The target is a cyclic nucleotide-binding/CBS domain-containing protein from Gammaproteobacteria.

Target sequence: MEEMIASGRTPTSVSDVMTRTLITVTDDTSVHDAMHEMRKNEVSSLVVEPNDSGEWGIMTRRDIVTKIVREGKSPTDITVGEIASRPVVTVAPETHLREAANTIAEKNISRLLVAGKDGEPMGITTETDIFGAIEQSGWLPEA

Starting nanobody (VHH), numbered sequentially along the chain: DVQLQASGGGSVQAGGSLRLSCVASQNVSSFLLTGWYRQVPGSQRERVALIYKRSALYAGSVEGRFTISRDNAKNSIYLQMNNLKPEDSAVYYCRAGRKKSYWGQGTQVTVSS

In silico complex, binder last:
């Protein structure tokens, strides 16, 4: 994003603002190990690799708080697959930032997986990334 | 059950190359997901490369240096590792899955400076 602004181009699509480095875990990873991975990589969510459904998932810090901590469960006894959300909400890389912001608001979520034609993950973007880009580049009302 | 046998590890100088192989007991074309992971003692297993449908996904630390591929005729999954660094030293495990994940026994890669 910063490179586009410096070059005089305006970010308009999700691919312009997304984080391309994905931190992923397998479905059978313990929540304890997943929490360590989140801390090590300084992320608040992990992309969960497909299980037998073929769908990518996501597990967030909020999932851990609501499904493990509040319920008094042990994160060593529970796998990521048991608490992750599937399917993860996705958008195409060419999706306009306004449309992505609408999806975030409508689904009451804070992040989206950016996926290609075959459903392959390309990146992740957050509500903060999308709104920051719109704020810096001005409002883009075009569809 | 699926049997996976990994091989091709060894010792190499930094900057060198290795090619890992993983032979499956069943047709690899039927797997939704095939990949390579690595683990150093005391750390979690981490994804190195993954084939999902027709696309490959790489860890940031190996992108541009490693290439995953699949040969359906040989029921094999490969990891070509170029420009190896000491940080790449680990036990490398192959994975294949549809309903559940199957793992190879691992093959040691040691990169010396």

All structures here are computer models, and the effects on binding are predicted from them, not measured.

## Candidate 1: Tyr52Val and Lys99His

The binder's Tyr52, in CDR2, rests against target Pro50 and Trp56 and hydrogen-bonds to the backbone of Gly54. It becomes valine, while CDR3's Lys99, which touches target Asp52, becomes histidine. The predicted effect is strongly negative. No reliable binding pose emerges, plausibly because valine has neither tyrosine's reach nor its hydroxyl, though His99 could share the blame. The starting sequence remains the working design.

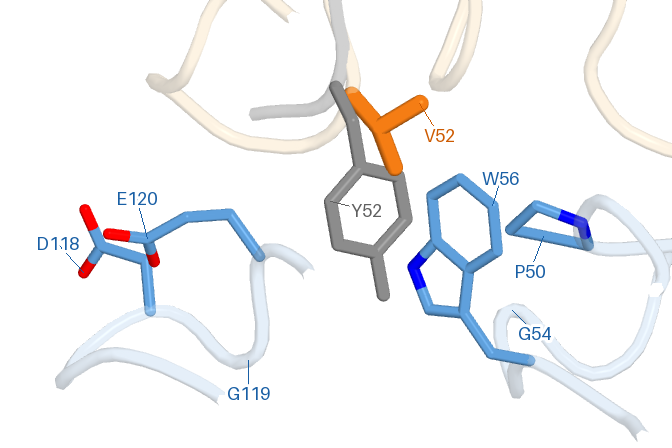
Tyr52Val is overlaid on the earlier pose, with the old side chain gray, the new one orange and target residues, including Pro50, Gly54 and Trp56, blue. Dashes in these pictures mark polar contacts in a single prediction; the description keeps to bonds found in a majority of the models.

## Candidate 2: Leu32Ile and Arg98Lys

Leu32 in CDR1 lies against target Gly54, and Arg98 in CDR3 only grazes target Asn51 and Asp52. Together, these conservative mutations are expected to help, and both enter the working design.

Ile32 and Lys98 make only faint contact with those same neighbors. The gains appear elsewhere: binder Tyr52 now meets target Gly119, and binder Arg95 hydrogen-bonds to the backbone of target Pro50. The benefit may therefore come from a subtle resettling of the loops.

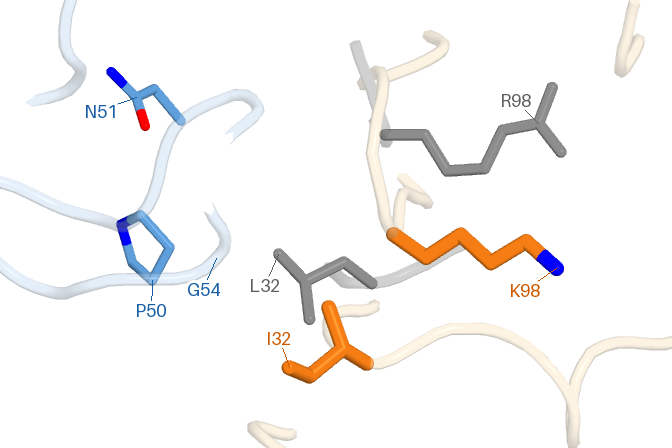
Leu32Ile and Arg98Lys are shown with target Pro50, Asn51 and Gly54.

## Candidate 3: Tyr52His and Lys53Asp

Both mutations fall in CDR2. Tyr52 contacts target Pro50, Gly54, Trp56, Gly119 and Glu120, while Lys53 leans on target Asp118 and hydrogen-bonds to its backbone. This candidate is expected to be a weaker binder.

The pose shifts, with His52 bonding to the backbone of target Asp52 and Gly54 and Asp53 finding no lasting partner. Binder Arg47 loses its hydrogen bonds to target Leu22 and Thr24 but gains a salt bridge to Glu120. The smaller ring may prefer a different seat, and the acidic target surface may repel Asp53.

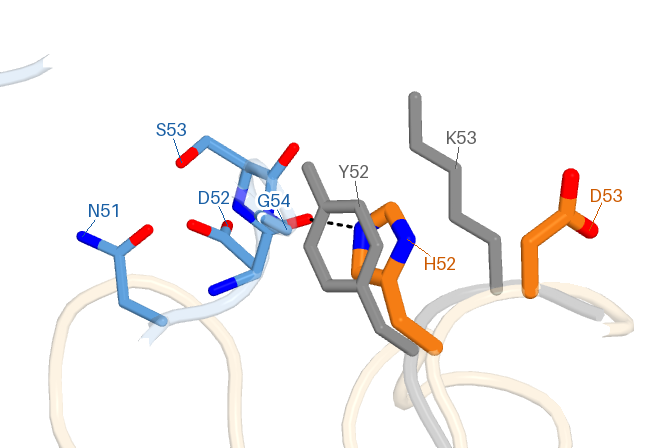
Tyr52His and Lys53Asp appear with target Asn51 through Gly54, the old binder overlaid on the new pose.

## Candidate 4: Lys53Gly and Lys99Ser

The binder's Lys53, which contacts target Asp118, becomes glycine, and its Lys99, which brushes target Asp52, becomes serine. The pair is expected to hurt badly, and the model cannot place the binder with confidence. Removing positive charge near target aspartates may matter, and glycine may loosen CDR2, but such modest contacts do not fully explain so large a loss.

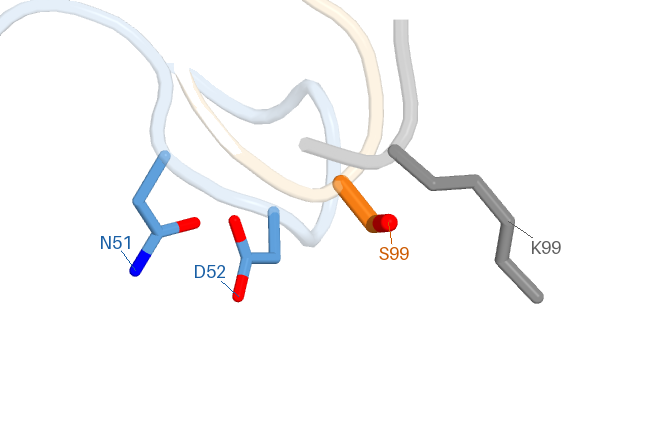
Lys99Ser is overlaid on the earlier pose beside target Asn51 and Asp52.

## Candidate 5: Ile32Asn and Ser55Asn

Asparagine replaces both Ile32, in light contact with target Gly54, and CDR2's Ser55, which sits against target Glu120. The predicted effect is negative. Asn55 still meets Glu120, and the backbone of binder Lys100 gains a hydrogen bond to target Asp52, but Asn32 has no stable contact. Losing a hydrophobic side chain at 32 is one possible cause.

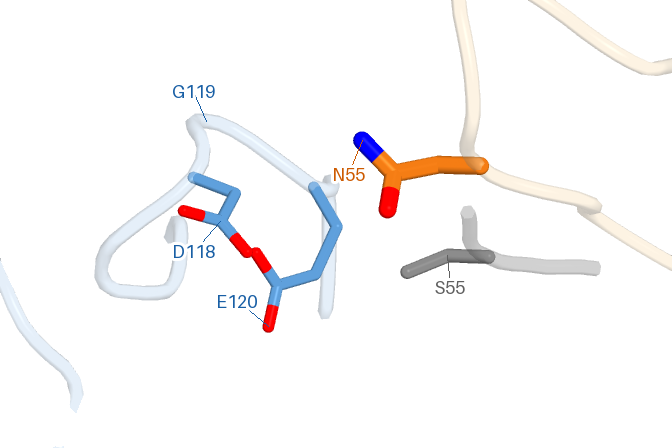
Ser55Asn is shown with target Asp118, Gly119 and Glu120.

## Candidate 6: Lys98Arg and Lys99Asn

Both CDR3 lysines skim target Asp52, and Lys98 also skims target Asn51. Predicted binding is essentially unchanged, so the working design keeps its lysines.

The replacements are just as peripheral, although binder Ile32 and Trp103 settle against target Gly54 and Thr26, respectively. A charge at 99 seems dispensable. Tolerance of Arg98 also hints that Ile32 mattered more in candidate 2, without isolating it.

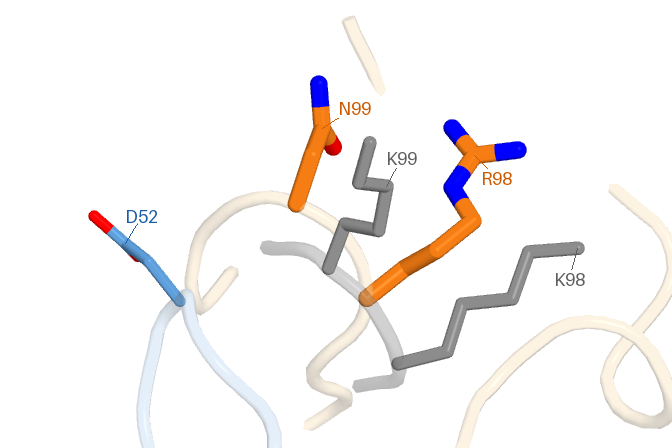
Lys98Arg and Lys99Asn appear beside target Asp52.

## Candidate 7: Tyr52Ser and Lys99Tyr

The binder exchanges the tyrosine lying on target Pro50 and Trp56 for serine, and takes a tyrosine at 99, where lysine grazes target Asp52. The result is expected to be a much weaker binder, with no dependable pose. Serine keeps a hydroxyl but is probably too short to stand in for Tyr52, and a ring in CDR3 apparently cannot compensate.

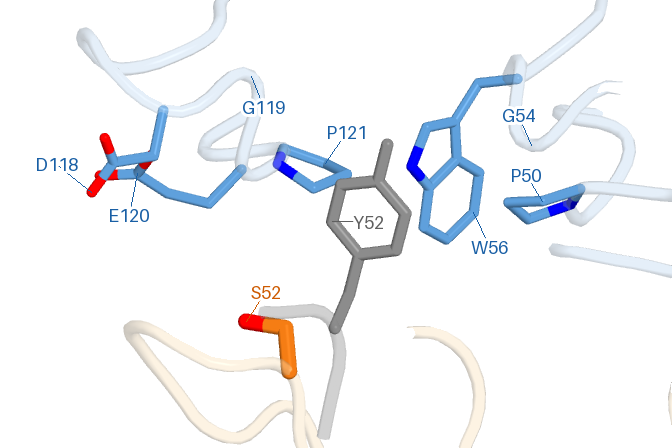
Tyr52Ser is overlaid on the earlier pose near target Pro50, Gly54, Trp56 and Glu120.

## Candidate 8: Ile32Phe and Tyr52Ile

Here a ring goes in at binder position 32, on the fringe of target Gly54, and isoleucine replaces the ring against target Pro50 and Trp56. The predicted effect is again strongly negative. With no convincing pose there are no new contacts to read. Hydrophobicity alone may be insufficient at 52, though bulky Phe32 could also interfere.

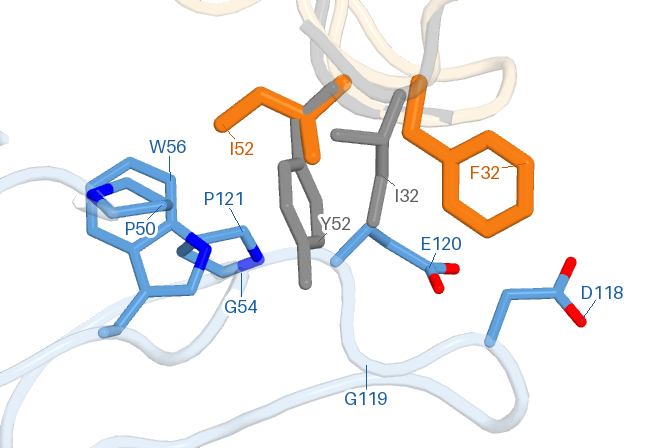
Tyr52Ile and Ile32Phe are overlaid on the earlier pose near target Pro50, Gly54 and Trp56.

## Candidate 9: Tyr52Phe and Ser55Arg

Binder Tyr52, hydrogen-bonded to target Gly54, keeps its ring without the hydroxyl, while Ser55, next to target Glu120, becomes arginine. These mutations are expected to hurt severely, and the complex has no well-defined arrangement. The hydroxyl may be important, or arginine may be too large for this spot despite its complementary charge.

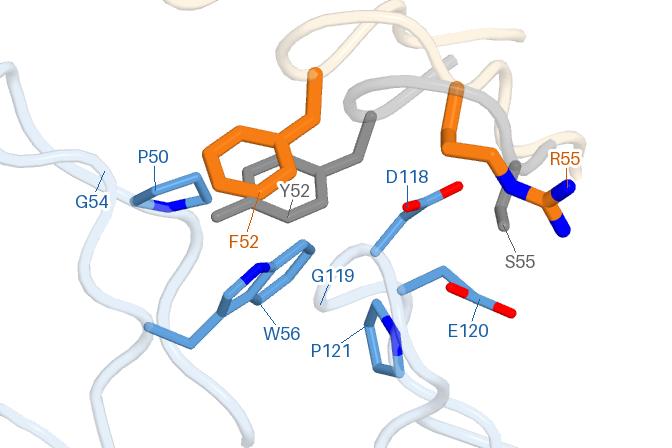
Tyr52Phe and Ser55Arg are shown with target Pro50, Gly54, Trp56 and Glu120.

## Candidate 10: Ser30Glu and Ile32Lys

In CDR1, Ser30 has no regular target partner and Ile32 just reaches target Gly54. Making both charged is expected to weaken binding. The binder shifts, bringing its Trp103 onto target Thr26, while Glu30 stays unengaged and Lys32 merely brushes target Asp52. Lysine seems to give up isoleucine's hydrophobic character without earning a salt bridge here.

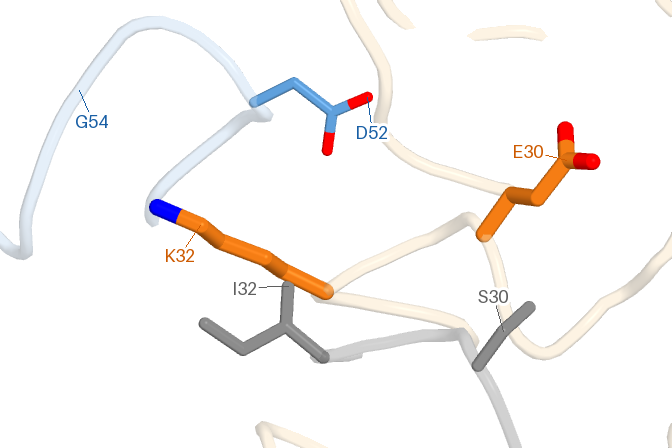
Ile32Lys and Ser30Glu appear with target Asp52 and Gly54.

## Candidate 11: Leu33Met and Tyr52Arg

The binder's Leu33, in CDR1, and Tyr52 both press on target Pro50, with the tyrosine also covering target Trp56. A much weaker binder is expected, and no trustworthy pose is found. Flexible methionine and arginine may fail to reproduce the shaped surface that cradles the proline.

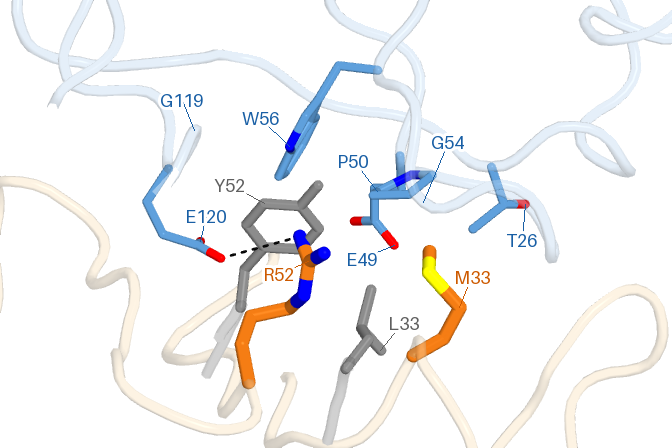
Tyr52Arg and Leu33Met are shown with target Glu49, Pro50, Gly54 and Trp56.

## Candidate 12: Tyr52Phe and Arg95Val

Arg95 in CDR3 forms a salt bridge with target Glu49 and hydrogen-bonds to the backbone of Pro50. It becomes valine, while Tyr52, bonded to target Gly54, becomes phenylalanine. The predicted effect is large and negative, leaving the binder's placement unresolved.

Neither new side chain can make those polar interactions. Both Phe52 candidates fare poorly, which points toward the hydroxyl, but each carries another mutation that could account for the loss.

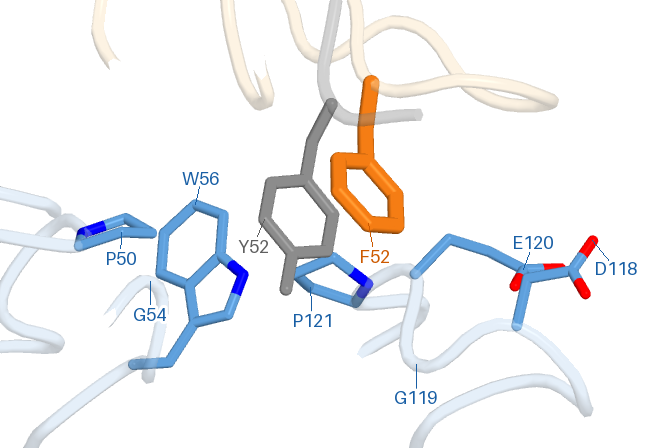
Tyr52Phe is overlaid on the earlier pose near target Pro50, Gly54 and Trp56.

## Candidate 13: Leu33Asn and Tyr52Leu

The binder residues flanking target Pro50 change again, Leu33 to a polar side chain and Tyr52 to an aliphatic one. This is expected to hurt greatly, and no credible pose results. A likely reason is poorer nonpolar cover for the proline, combined with loss of the hydrogen bond to target Gly54.

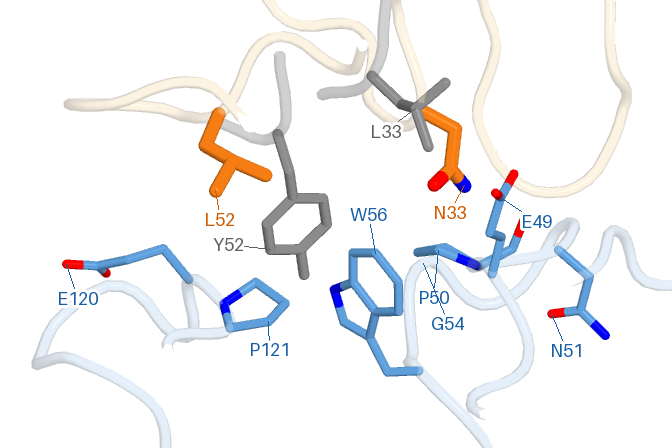
Tyr52Leu and Leu33Asn are overlaid on the earlier pose near target Glu49, Pro50, Gly54 and Trp56.

## Candidate 14: Ser30Glu and Gly97Leu

Neither Ser30 in CDR1 nor Gly97 in CDR3 touches the target consistently. The predicted effect of mutating them is strongly positive, and both mutations join Ile32 and Lys98 in the working design.

Leu97 now lies against target Pro50 and Asn51. Binder Ile32 meets target Asp52, Ser55 hydrogen-bonds to target Glu120, and Arg95 reaches target Thr26. In exchange, Tyr52 leaves target Gly119 and Arg95 loses its bond to target Pro50.

Leucine probably fills space that glycine leaves empty. Glu30 still makes no stable contact and also appears in the unfavorable candidate 10, so Leu97 is the likelier contributor, although it is not tested alone.

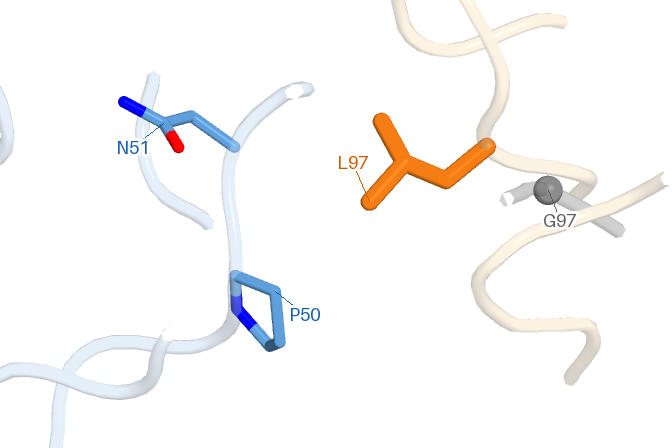
Gly97Leu is shown with target Pro50 and Asn51.

## Candidate 15: Ser55Asp and Leu57Gly

In CDR2, Ser55 hydrogen-bonds to target Glu120, and Leu57 rests on target Trp56 and Pro121. This candidate is expected to be a far weaker binder, and the model settles on no clear pose. Aspartate would put negative charge beside a glutamate, while glycine removes a hydrophobic side chain. Either could be costly.

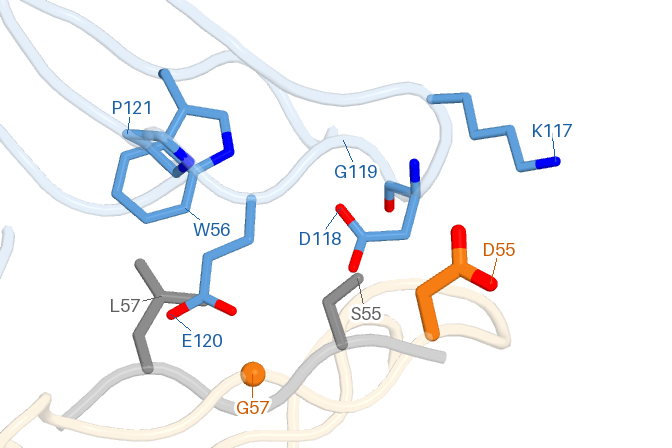
Ser55Asp and Leu57Gly appear with target Trp56, Glu120 and Pro121.

## Candidate 16: Ile32Lys and Leu97Met

Binder Ile32 contacts target Asp52, and Leu97 covers target Pro50 and Asn51. Replacing them is expected to hurt.

Met97 keeps leucine's partners, and Lys32 forms a salt bridge with target Glu55. However, binder Tyr52 trades its hydrogen bond to target Gly54 for one to Glu55, and Leu57 moves from target Trp56 and Pro121 to Leu22. The new salt bridge apparently does not repay this disturbance of CDR2.

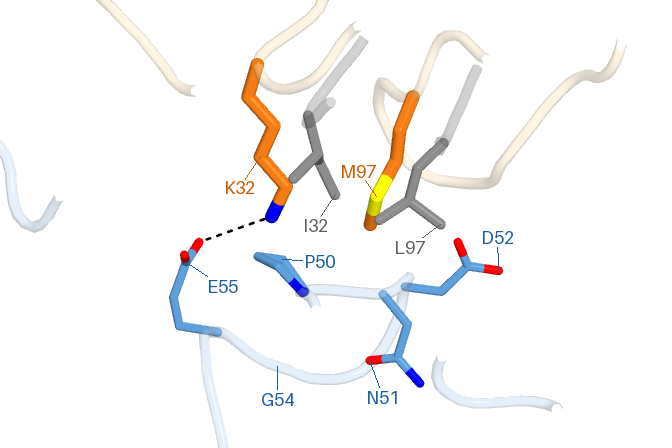
Ile32Lys and Leu97Met are shown with target Pro50, Asn51, Asp52 and Glu55.

## Candidate 17: Leu57Val and Arg95Ile

Beta-branched residues replace binder Leu57, which sits on target Trp56 and Pro121, and Arg95, which touches target Thr26 and pairs with Glu49. The predicted effect is sharply negative, with no reliable pose. Both candidates lacking Arg95 lose heavily, consistent with an important salt bridge, though valine's shorter reach may contribute here.

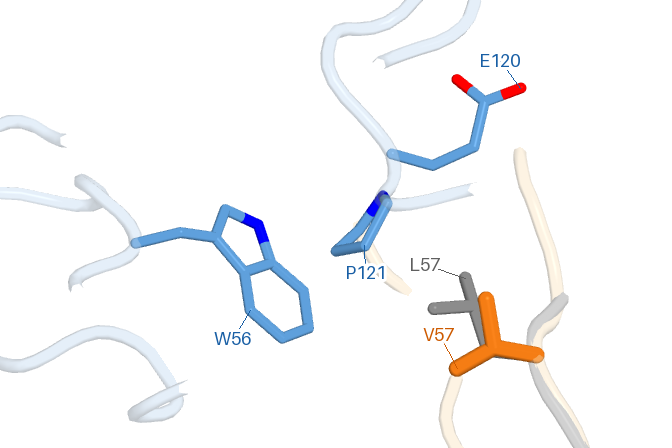
Leu57Val is overlaid on the earlier pose beside target Trp56, Glu120 and Pro121.

## Candidate 18: Ile32Ser and Lys53Arg

The binder's Ile32 and Lys53 lie against target Asp52 and Asp118, respectively. With serine and arginine in their places, it is expected to bind more weakly. Arg53 keeps the Asp118 contact and adds a hydrogen bond to its backbone, while Ser32 loses touch with the target. That suggests position 32 is responsible, in line with the other polar replacements there.

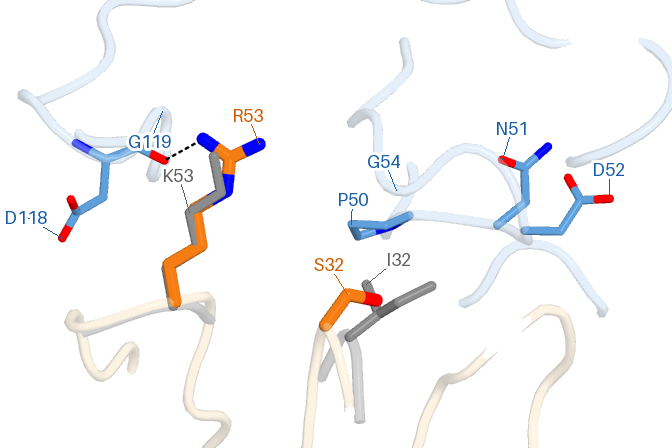
Lys53Arg and Ile32Ser appear with target Asp52, Gly54, Asp118 and Gly119.

## The final design and what the predictions favor

The best design is candidate 14, carrying Ser30Glu, Leu32Ile, Gly97Leu and Arg98Lys. It is expected to be a much stronger binder than the starting nanobody, and its interface is modelled with confidence.

Final sequence: DVQLQASGGGSVQAGGSLRLSCVASQNVSEFILTGWYRQVPGSQRERVALIYKRSALYAGSVEGRFTISRDNAKNSIYLQMNNLKPEDSAVYYCRALKKKSYWGQGTQVTVSS

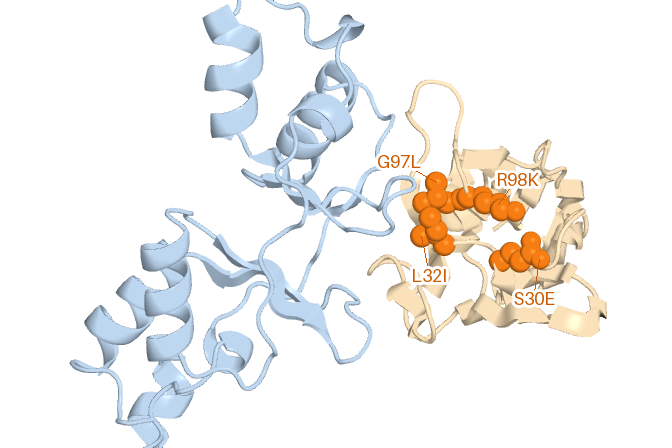
The final complex shows the target in pale blue and the binder in pale orange, with side chains that differ from the start as orange spheres.

The predictions favor a binder that covers target Pro50, Trp56 and Pro121 with hydrophobic side chains, supplied here by leucines at 33, 50, 57 and 97 and by Tyr52. Tyrosine seems especially well suited because it combines a broad ring with a hydrogen bond to the backbone of target Gly54. At the edge of this patch, isoleucine is the favored residue at binder position 32.

The surrounding acidic surface appears to call for positive charges and hydrogen-bond donors. Target Glu49 pairs with binder Arg47 and Arg95 and hydrogen-bonds to Tyr37. Binder Lys53 and Arg54 meet target Asp118, small neutral Ser55 bonds to target Glu120, and Gln44 bonds to target Asp33 and Glu37. The framework contacts, Leu50 and Arg54 are never mutated, so their roles rest on the modelled structure alone.

The predictions argue against replacing Tyr52 or Arg95, shortening Leu57, putting acids at 53 or 55, or making position 32 polar. Binder positions 98 and 99 look more tolerant of similar polar residues. Because every candidate changes two residues, these preferences for individual positions remain inferences.